The target is a gamma-glutamylcyclotransferase AIG2-like domain-containing protein from Cyanobacteriota.

Target sequence, possibly a single domain: MSSDALCYLFVYGTLKPGERAFASLCEPFAIAAQPAQTIGRLYHLSLGYPAMTTEPGWVQGVLLTLGNTDALVAIDAFEEYYSDRPQSSEYQRSLQTIYDLNQCRLERAWVYTMSLEQVNSSGGLWLPQGYWTEALIL

Starting nanobody, numbered sequentially like the target: QVQLVESGGGLVQPGGSLRLSCAASGFTLEDYLVNWYRQVPGQGLEWVTSIAKSGKSVYADSVKGRFTVSRDNPKSTVSLQMNSLKPEDTGVYYCMAMTKSPYAPDHWGQGTQVTVSS

Predicted complex (target, then binder):
């Protein structure tokens, strides 16, 4: 399997440039980054990190272009996504259309999502602006 | 008092083996994802392998089948067994422990040098 294929990942939380997990998990693979948005709703979980659902709405984030498919393997471990055991996973990963800030289509990219049931059981607080940063005071 | 320390690096011939260790003191690794990275001179960090808190391990394609990561939570250690080493495996190897919670800080080791040359 070739590890040199491009990979597109939409990030909205701790994996964004400038957030605490970017340098260790994304930056070693990152070729490009641009502001973007996708359809969903964004929540702040009681443990201090975010999750998005696929509910109608807009989530603000960053579209990453990653130059190595090994990026997803490492990030899956961090997100506790296990493709062979989705029921044991904290997040799920699926492809979704990503838009620029003018709502024009940019790319299809991988997105980590959580079910609304799991968001609720994790103390999720809806972020109506669709934007998360660790320094945000709500 | 809180630290993560790698050991076990060294000089080895192609085809040889090394076993790296990553030990936590002042905290336990039980709830942490532990990653191994390597840095080749003149390049950025390259992800090598990760072991989840559950013990499930994942590997970069370049090392799959040759490297094995394991953890011993009672001893707060993670080990990286490196077999069939190649010159391309040369670099400084770092272990790094992280969790998603902002209340548990990330921990980086200082690195251990692995040199594979004939």
């Amino acid at each position: 399997m070739s590890s040199d294929a491009l990979c597109y990942l939409f990030v909205y939380g701790t994996l964004k440039p400038g957030e605490r997990a970017f340098a260790s998990l994304c930056e070693p693979f990152a070729i490009a980054a641009q502001p973007a948005q996708t359809i969903g709703r964004l929540y702040h979980l009681s443990l201090g990190y975010p999750a998005m659902t696929t509910e109608p709405g807009w989530v603000q984030g960053v579209l990453l272009t990653l130059g190595n498919t090994d990026a997803l393997v490492a990030i899956d471990a961090f997100e506790e996504y296990y493709s062979d055991r989705p029921q044991s996973s904290e997040y799920q990963r699926s492809l979704q259309t990503i838009y620029d800030l003018n709502q024009c289509r940019l790319e299809r990219a991988w997105v980590y999502t959580m079910s609304l049931e799991q968001v609720n059981s994790s103390g999720g607080l809806w972020l109506p602006q669709g934007y998360w940063t660790e320094a945000l005071i709500l | 008092q809180v630290q993560l320390v790698e050991s076990g690096g060294g000089l080895v011939q192609p085809g040889g083996s090394l076993r790296l260790s990553c030990a936590a003191s002042g905290f336990t690794l039980e709830d942490y994802l532990v990653n191994w990275y390597r840095q080749v001179p003149g390049q950025g960090l390259e992800w090598v392998t990760s072991i989840a808190k559950s013990g499930k391990s994942v590997y970069a394609d370049s090392v799959k089948g040759r490297f094995t990561v394991s953890r011993d939570n009672p001893k707060s250690t993670v080990s990286l067994q490196m077999n069939s080493l190649k010159p391309e495996d040369t670099g400084v190897y770092y272990c790094m422990a992280m969790t998603k919670s902002p209340y548990a800080p990330d921990h980086w080791g200082q690195g251990t040098q692995v040199t594979v040359s004939s």

Every verdict on binding here comes from scoring the interface of a predicted structure, so structures and outcomes alike are computed rather than measured.

## Design 1: L33K+A52L+S101N

L33K+A52L+S101N changes all three binder CDRs and scores far below the starting design. Originally, binder Leu33 rests against target Ala77 and Phe78, while Ala52 grazes target Tyr82 and Ser101 brushes target Arg20, Leu47 and Tyr49. The variant cannot be placed reliably on the target, so there are no new contacts to inspect. Putting a charged lysine on a nonpolar patch is a plausible cause, but the substitutions are not tested separately.

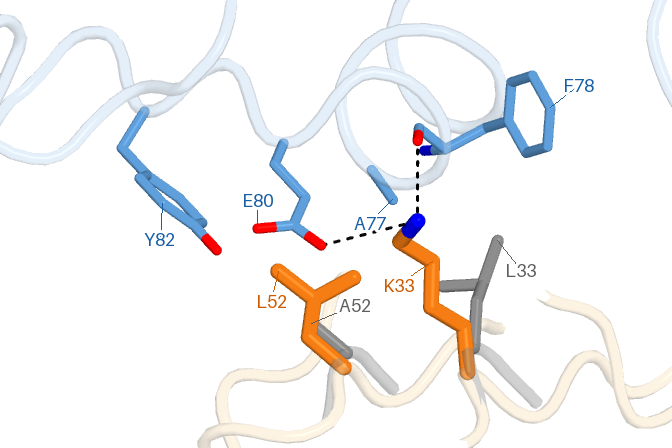
L33K and A52L near target Ala77, Phe78, Glu80 and Tyr82, with old side chains gray, new ones orange and target residues blue. The close-ups each come from a single predicted structure, whose polar contacts are dashed; the text follows the consensus of the predictions, so the two can differ.

## Design 2: Y59F

The predicted effect of Y59F in CDR2 is neutral, and the starting design remains the current lead. Either ring only skims target Val73, which suggests that the tyrosine hydroxyl contributes little. Elsewhere, backbone hydrogen bonding to target Arg20 shifts from binder Lys100 to Ser101 and Ala104.

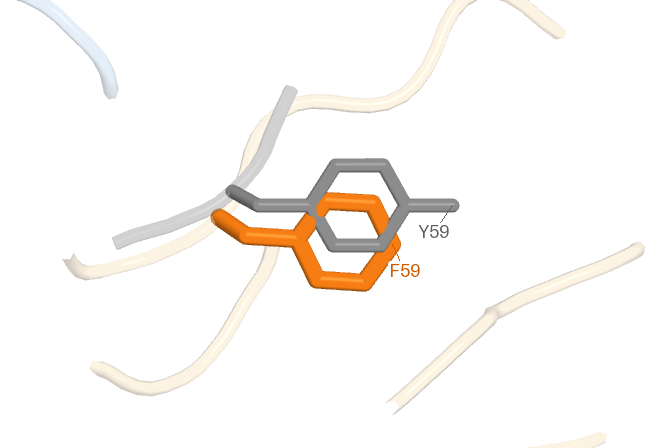
Y59F, with no target residue near enough to be drawn.

## Design 3: L33M

L33M in CDR1 outperforms the current lead in silico and is carried forward. Methionine lies against target Ala77 and Phe78, just as leucine does. With the partners unchanged, the gain may come from fit, since an unbranched, flexible side chain can adapt to this patch while keeping it nonpolar.

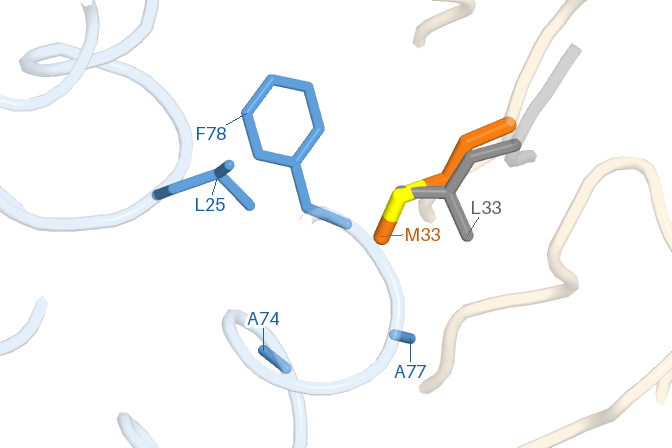
L33M beside target Leu25, Ala74, Ala77 and Phe78.

## Design 4: M98I+T99S+P102V

The CDR3 combination M98I+T99S+P102V is computed to be favorable and becomes the current lead. Binder Ile98 keeps methionine's contacts with target Ala21 and Phe78, though not Leu25 in this model. Ser99 preserves threonine's backbone hydrogen bond to target Arg20.

Where binder Pro102 touches target Gly48 and Ile137, Val102 meets Gly48, Trp132, Glu134 and Leu138 and forms a backbone-to-backbone hydrogen bond with Gly48. Binder Ser101 gains a hydrogen bond to the target Leu47 backbone, and binder Tyr103 settles against Leu47 and Gly48. Binder Lys100 loses its packing and salt bridge with target Glu79. Replacing proline frees a backbone NH and may let the loop seat better, although no single substitution can be credited.

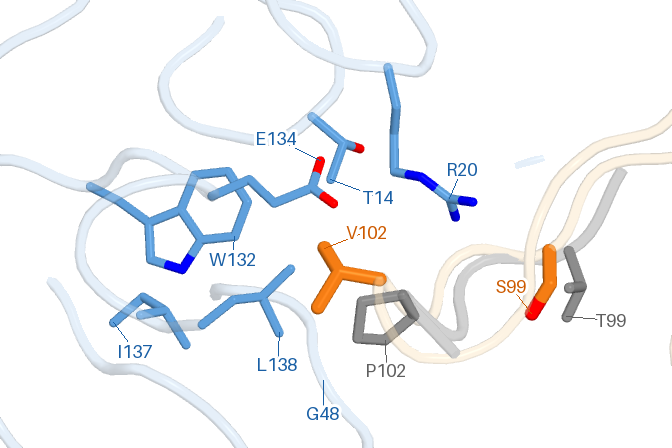
P102V and T99S among target residues including Arg20, Gly48, Trp132, Glu134 and Leu138.

## Design 5: Y103W

Y103W in CDR3 scores level with the current lead and is not kept. Tyrosine lies along target Leu47, Gly48 and Leu138, whereas tryptophan finds no lasting partner. Hydrogen bonds from binder Ser101 and Val102 to target Arg20, Leu47 and Gly48 disappear, while binder Lys100 regains its salt bridge with target Glu79. These changes may offset each other.

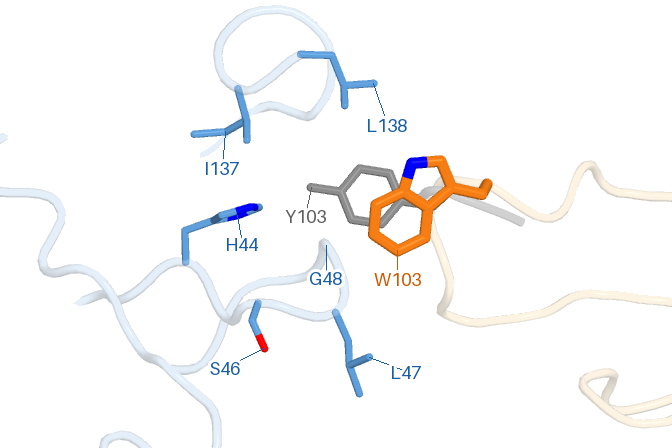
Y103W near target Leu47, Gly48, Ile137 and Leu138.

## Design 6: S54N

With S54N in CDR2, the design is inferior by the score and is dropped. Both serine and asparagine make only glancing contact with target Tyr82. Farther away, binder Lys100 gains a salt bridge with target Glu80, and binder Ser101 loses its backbone hydrogen bond to target Arg20. The local contacts do not explain the decline.

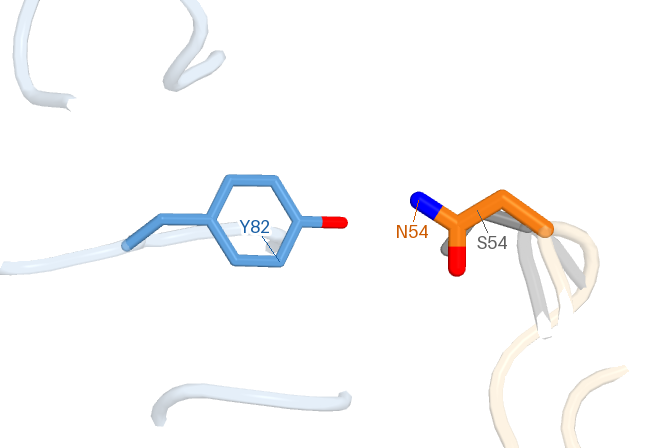
S54N next to target Tyr82.

## Design 7: Y103T

Y103T makes little computed difference, so the current lead stands. The smaller threonine gives up the ring's contacts with target Leu47, Gly48 and Leu138. Binder Ser101 and Val102 lose their hydrogen bonds to target Leu47 and Gly48, and Val102 leaves target Trp132. As with tryptophan, the salt bridge between binder Lys100 and target Glu79 returns, hinting that the loop has alternative arrangements of similar merit.

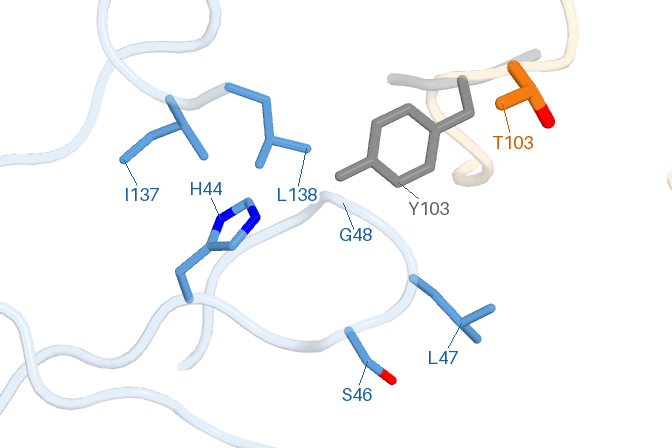
Y103T alongside target Leu47, Gly48, Ile137 and Leu138.

## Design 8: I98V

The predicted effect of I98V in CDR3 is strongly negative, and isoleucine stays. Binder Ile98 spans target Ala21 and Phe78, but valine, one carbon smaller, reaches only Phe78. Binder Ser101 also loses its backbone hydrogen bond to target Arg20. The shorter side chain probably leaves a nonpolar space underfilled and may unsettle the loop.

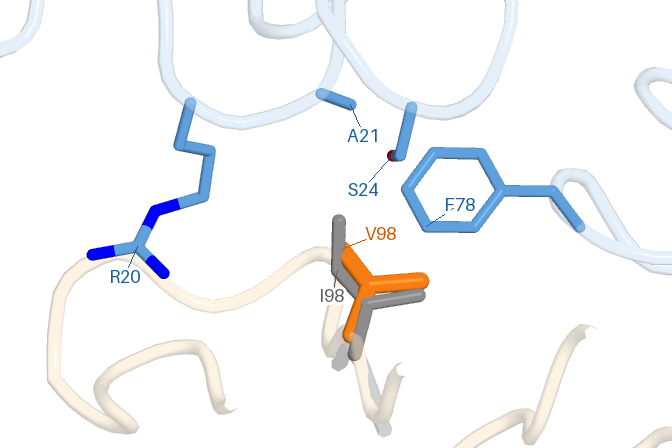
I98V with target Arg20, Ala21, Ser24 and Phe78.

## Design 9: I98L

I98L underperforms the current lead in silico and is set aside. Leucine retains the contacts with target Ala21 and Phe78 and adds Arg20, while binder Ala52 comes against target Ala77. The added contacts do not account for a lower score. Because leucine and isoleucine are the same size, the site appears sensitive to where the side chain branches as well as to its volume.

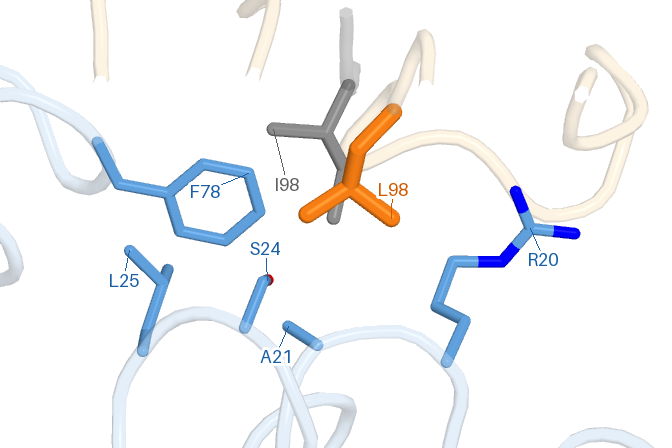
I98L amid target Arg20, Ala21, Ser24, Leu25 and Phe78.

## Design 10: K56H

K56H in CDR2 scores above the current lead and is adopted. Lysine and histidine both lean on target Tyr82, and elsewhere binder Val102 and Tyr103 lose touch with target Leu138. An imidazole ring may suit the tyrosine better than a long, flexible chain does, but no new contact accounts for the gain.

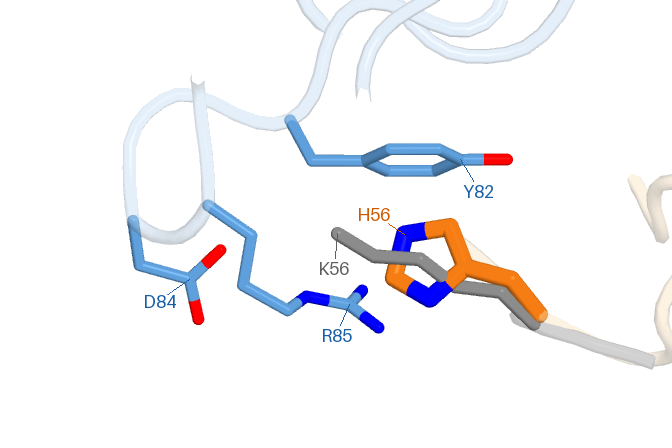
K56H near target Tyr82, Asp84 and Arg85.

## Design 11: S54Y

S54Y is computed to be neither favorable nor unfavorable, and serine is retained. Binder Ser54 only brushes target Tyr82, and the much larger tyrosine makes no consistent contact with the target. Having an aromatic neighbor nearby is apparently not enough to produce ring packing.

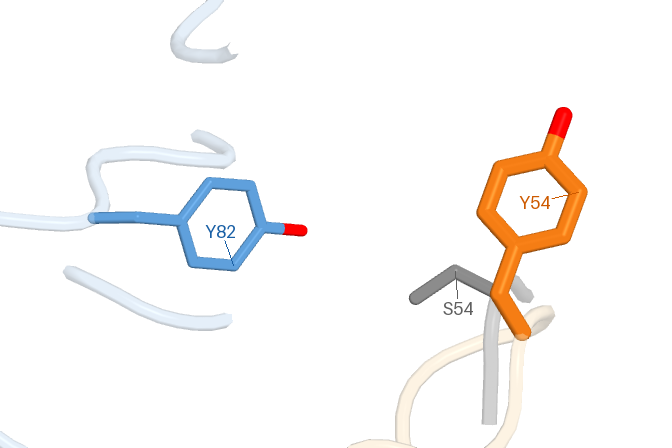
S54Y shown with target Tyr82.

## Design 12: Y103Q

By the score, Y103Q is on a par with the current lead and does not replace it. Binder Tyr103 here contacts target Leu47, Gly48 and Ile137, none of which glutamine holds. Binder Ser101 loses its hydrogen bond to target Leu47, and binder Val102 loses packing against target Arg20 and Trp132. Binder Lys100 again pairs with target Glu79, possibly in compensation.

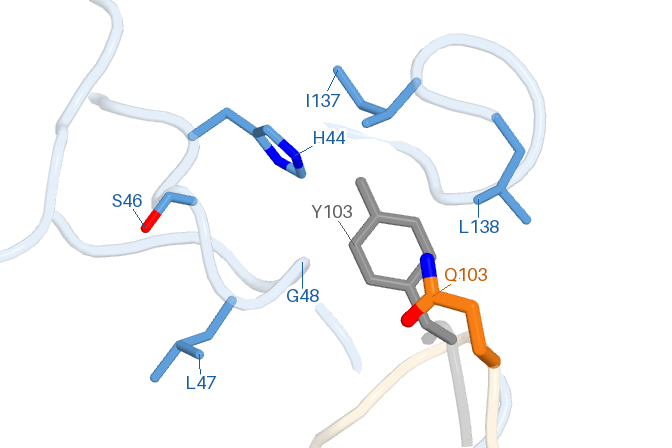
Y103Q beside target Leu47, Gly48, Ile137 and Leu138.

## Design 13: A52T

A52T in CDR2 has a positive predicted effect and joins the current lead. Alanine has no persistent target contact, whereas threonine reaches target Ala77, which binder Met33 also touches. The modest added bulk probably extends the packing over this patch. Leucine at this position appears only within the combination of design 1, so the size limit is unknown.

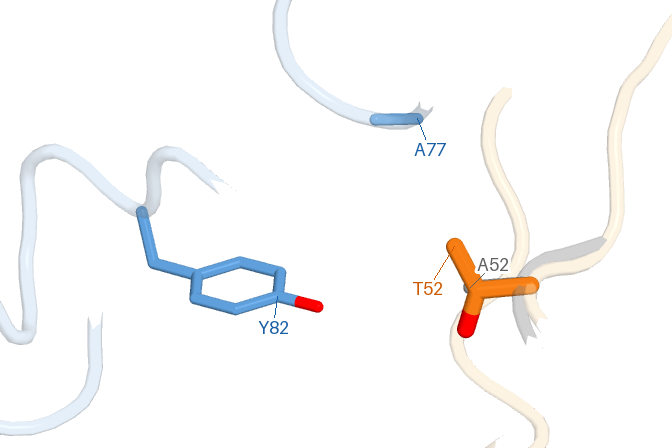
A52T near target Ala77 and Tyr82.

## Design 14: H56R+S101T+A104S

H56R+S101T+A104S, spanning CDR2 and CDR3, roughly matches the current lead in silico and is not carried forward. Binder Arg56 keeps histidine's contact with target Tyr82 but brings a positive charge close to target Arg85. Thr101 preserves the hydrogen bond to the target Leu47 backbone and adds a backbone hydrogen bond to target Arg20. Ser104 bonds to Arg20 through the backbone, as alanine does.

Elsewhere, binder Tyr37 gains contact with target Pro28, Lys100 trades target Glu80 for Glu79, and Val102 loses its hydrogen bond with target Gly48. Gains and losses may cancel, but the individual effects are unresolved.

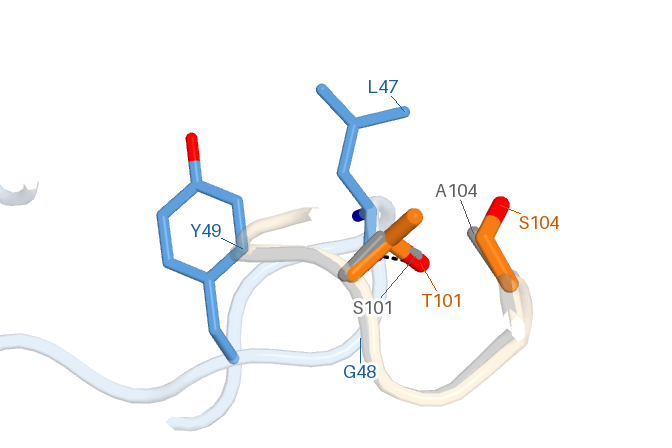
S101T and A104S with target Leu47, Gly48 and Tyr49.

## Design 15: A104Y

A104Y in CDR3 leaves the score essentially unchanged, and alanine stays. Both residues make a backbone hydrogen bond to target Arg20, an interaction that should depend little on the side chain. The ring adds no contact, and binder Val102 loses its packing against Arg20.

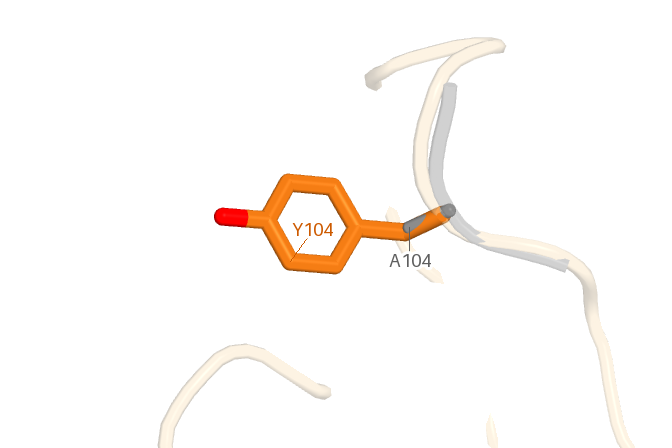
A104Y, with no target residue close enough to appear.

## Overall result

Design 13 is the best overall and scores far above the start, with a confidently predicted interface. It carries L33M+A52T+K56H+M98I+T99S+P102V.

Final sequence: QVQLVESGGGLVQPGGSLRLSCAASGFTLEDYMVNWYRQVPGQGLEWVTSITKSGHSVYADSVKGRFTVSRDNPKSTVSLQMNSLKPEDTGVYYCMAISKSVYAPDHWGQGTQVTVSS

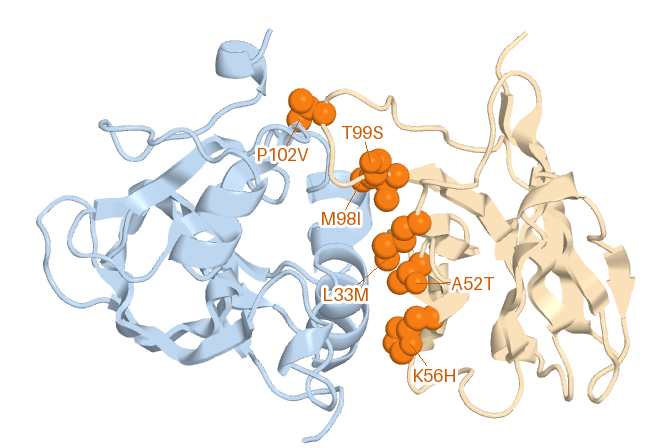
The whole final complex, with the target pale blue, the binder pale orange and side chains that differ from the start as orange spheres.

## What the predictions favor

The predictions favor closely fitted nonpolar side chains around target Ala21, Leu25, Ala77 and Phe78: methionine at binder position 33 and isoleucine at 98, with threonine at 52 also reaching Ala77. Histidine is preferred to lysine at binder position 56, against target Tyr82.

In the modelled CDR3, binder Ser101, Val102 and Ala104 form backbone-mediated hydrogen bonds with target Arg20, Leu47 and Gly48, and the valine also nestles against target Trp132 and Glu134. Complementary charges pair binder Lys100 with target Glu80 and Glu90, and binder Asp106 with target Arg20. Other untested binder positions complete the interface. Trp47 covers target Phe29, Asp70, Val73 and Ala74, Val58 meets target Val73 and Ala77, and Tyr37, Met96 and Trp108 surround target Ser24.

The predictions argue against valine or leucine at binder position 98, asparagine at 54, and the combination L33K+A52L+S101N. The substitutions tried at 59, 103 and 104 are tolerated but bring no computed gain.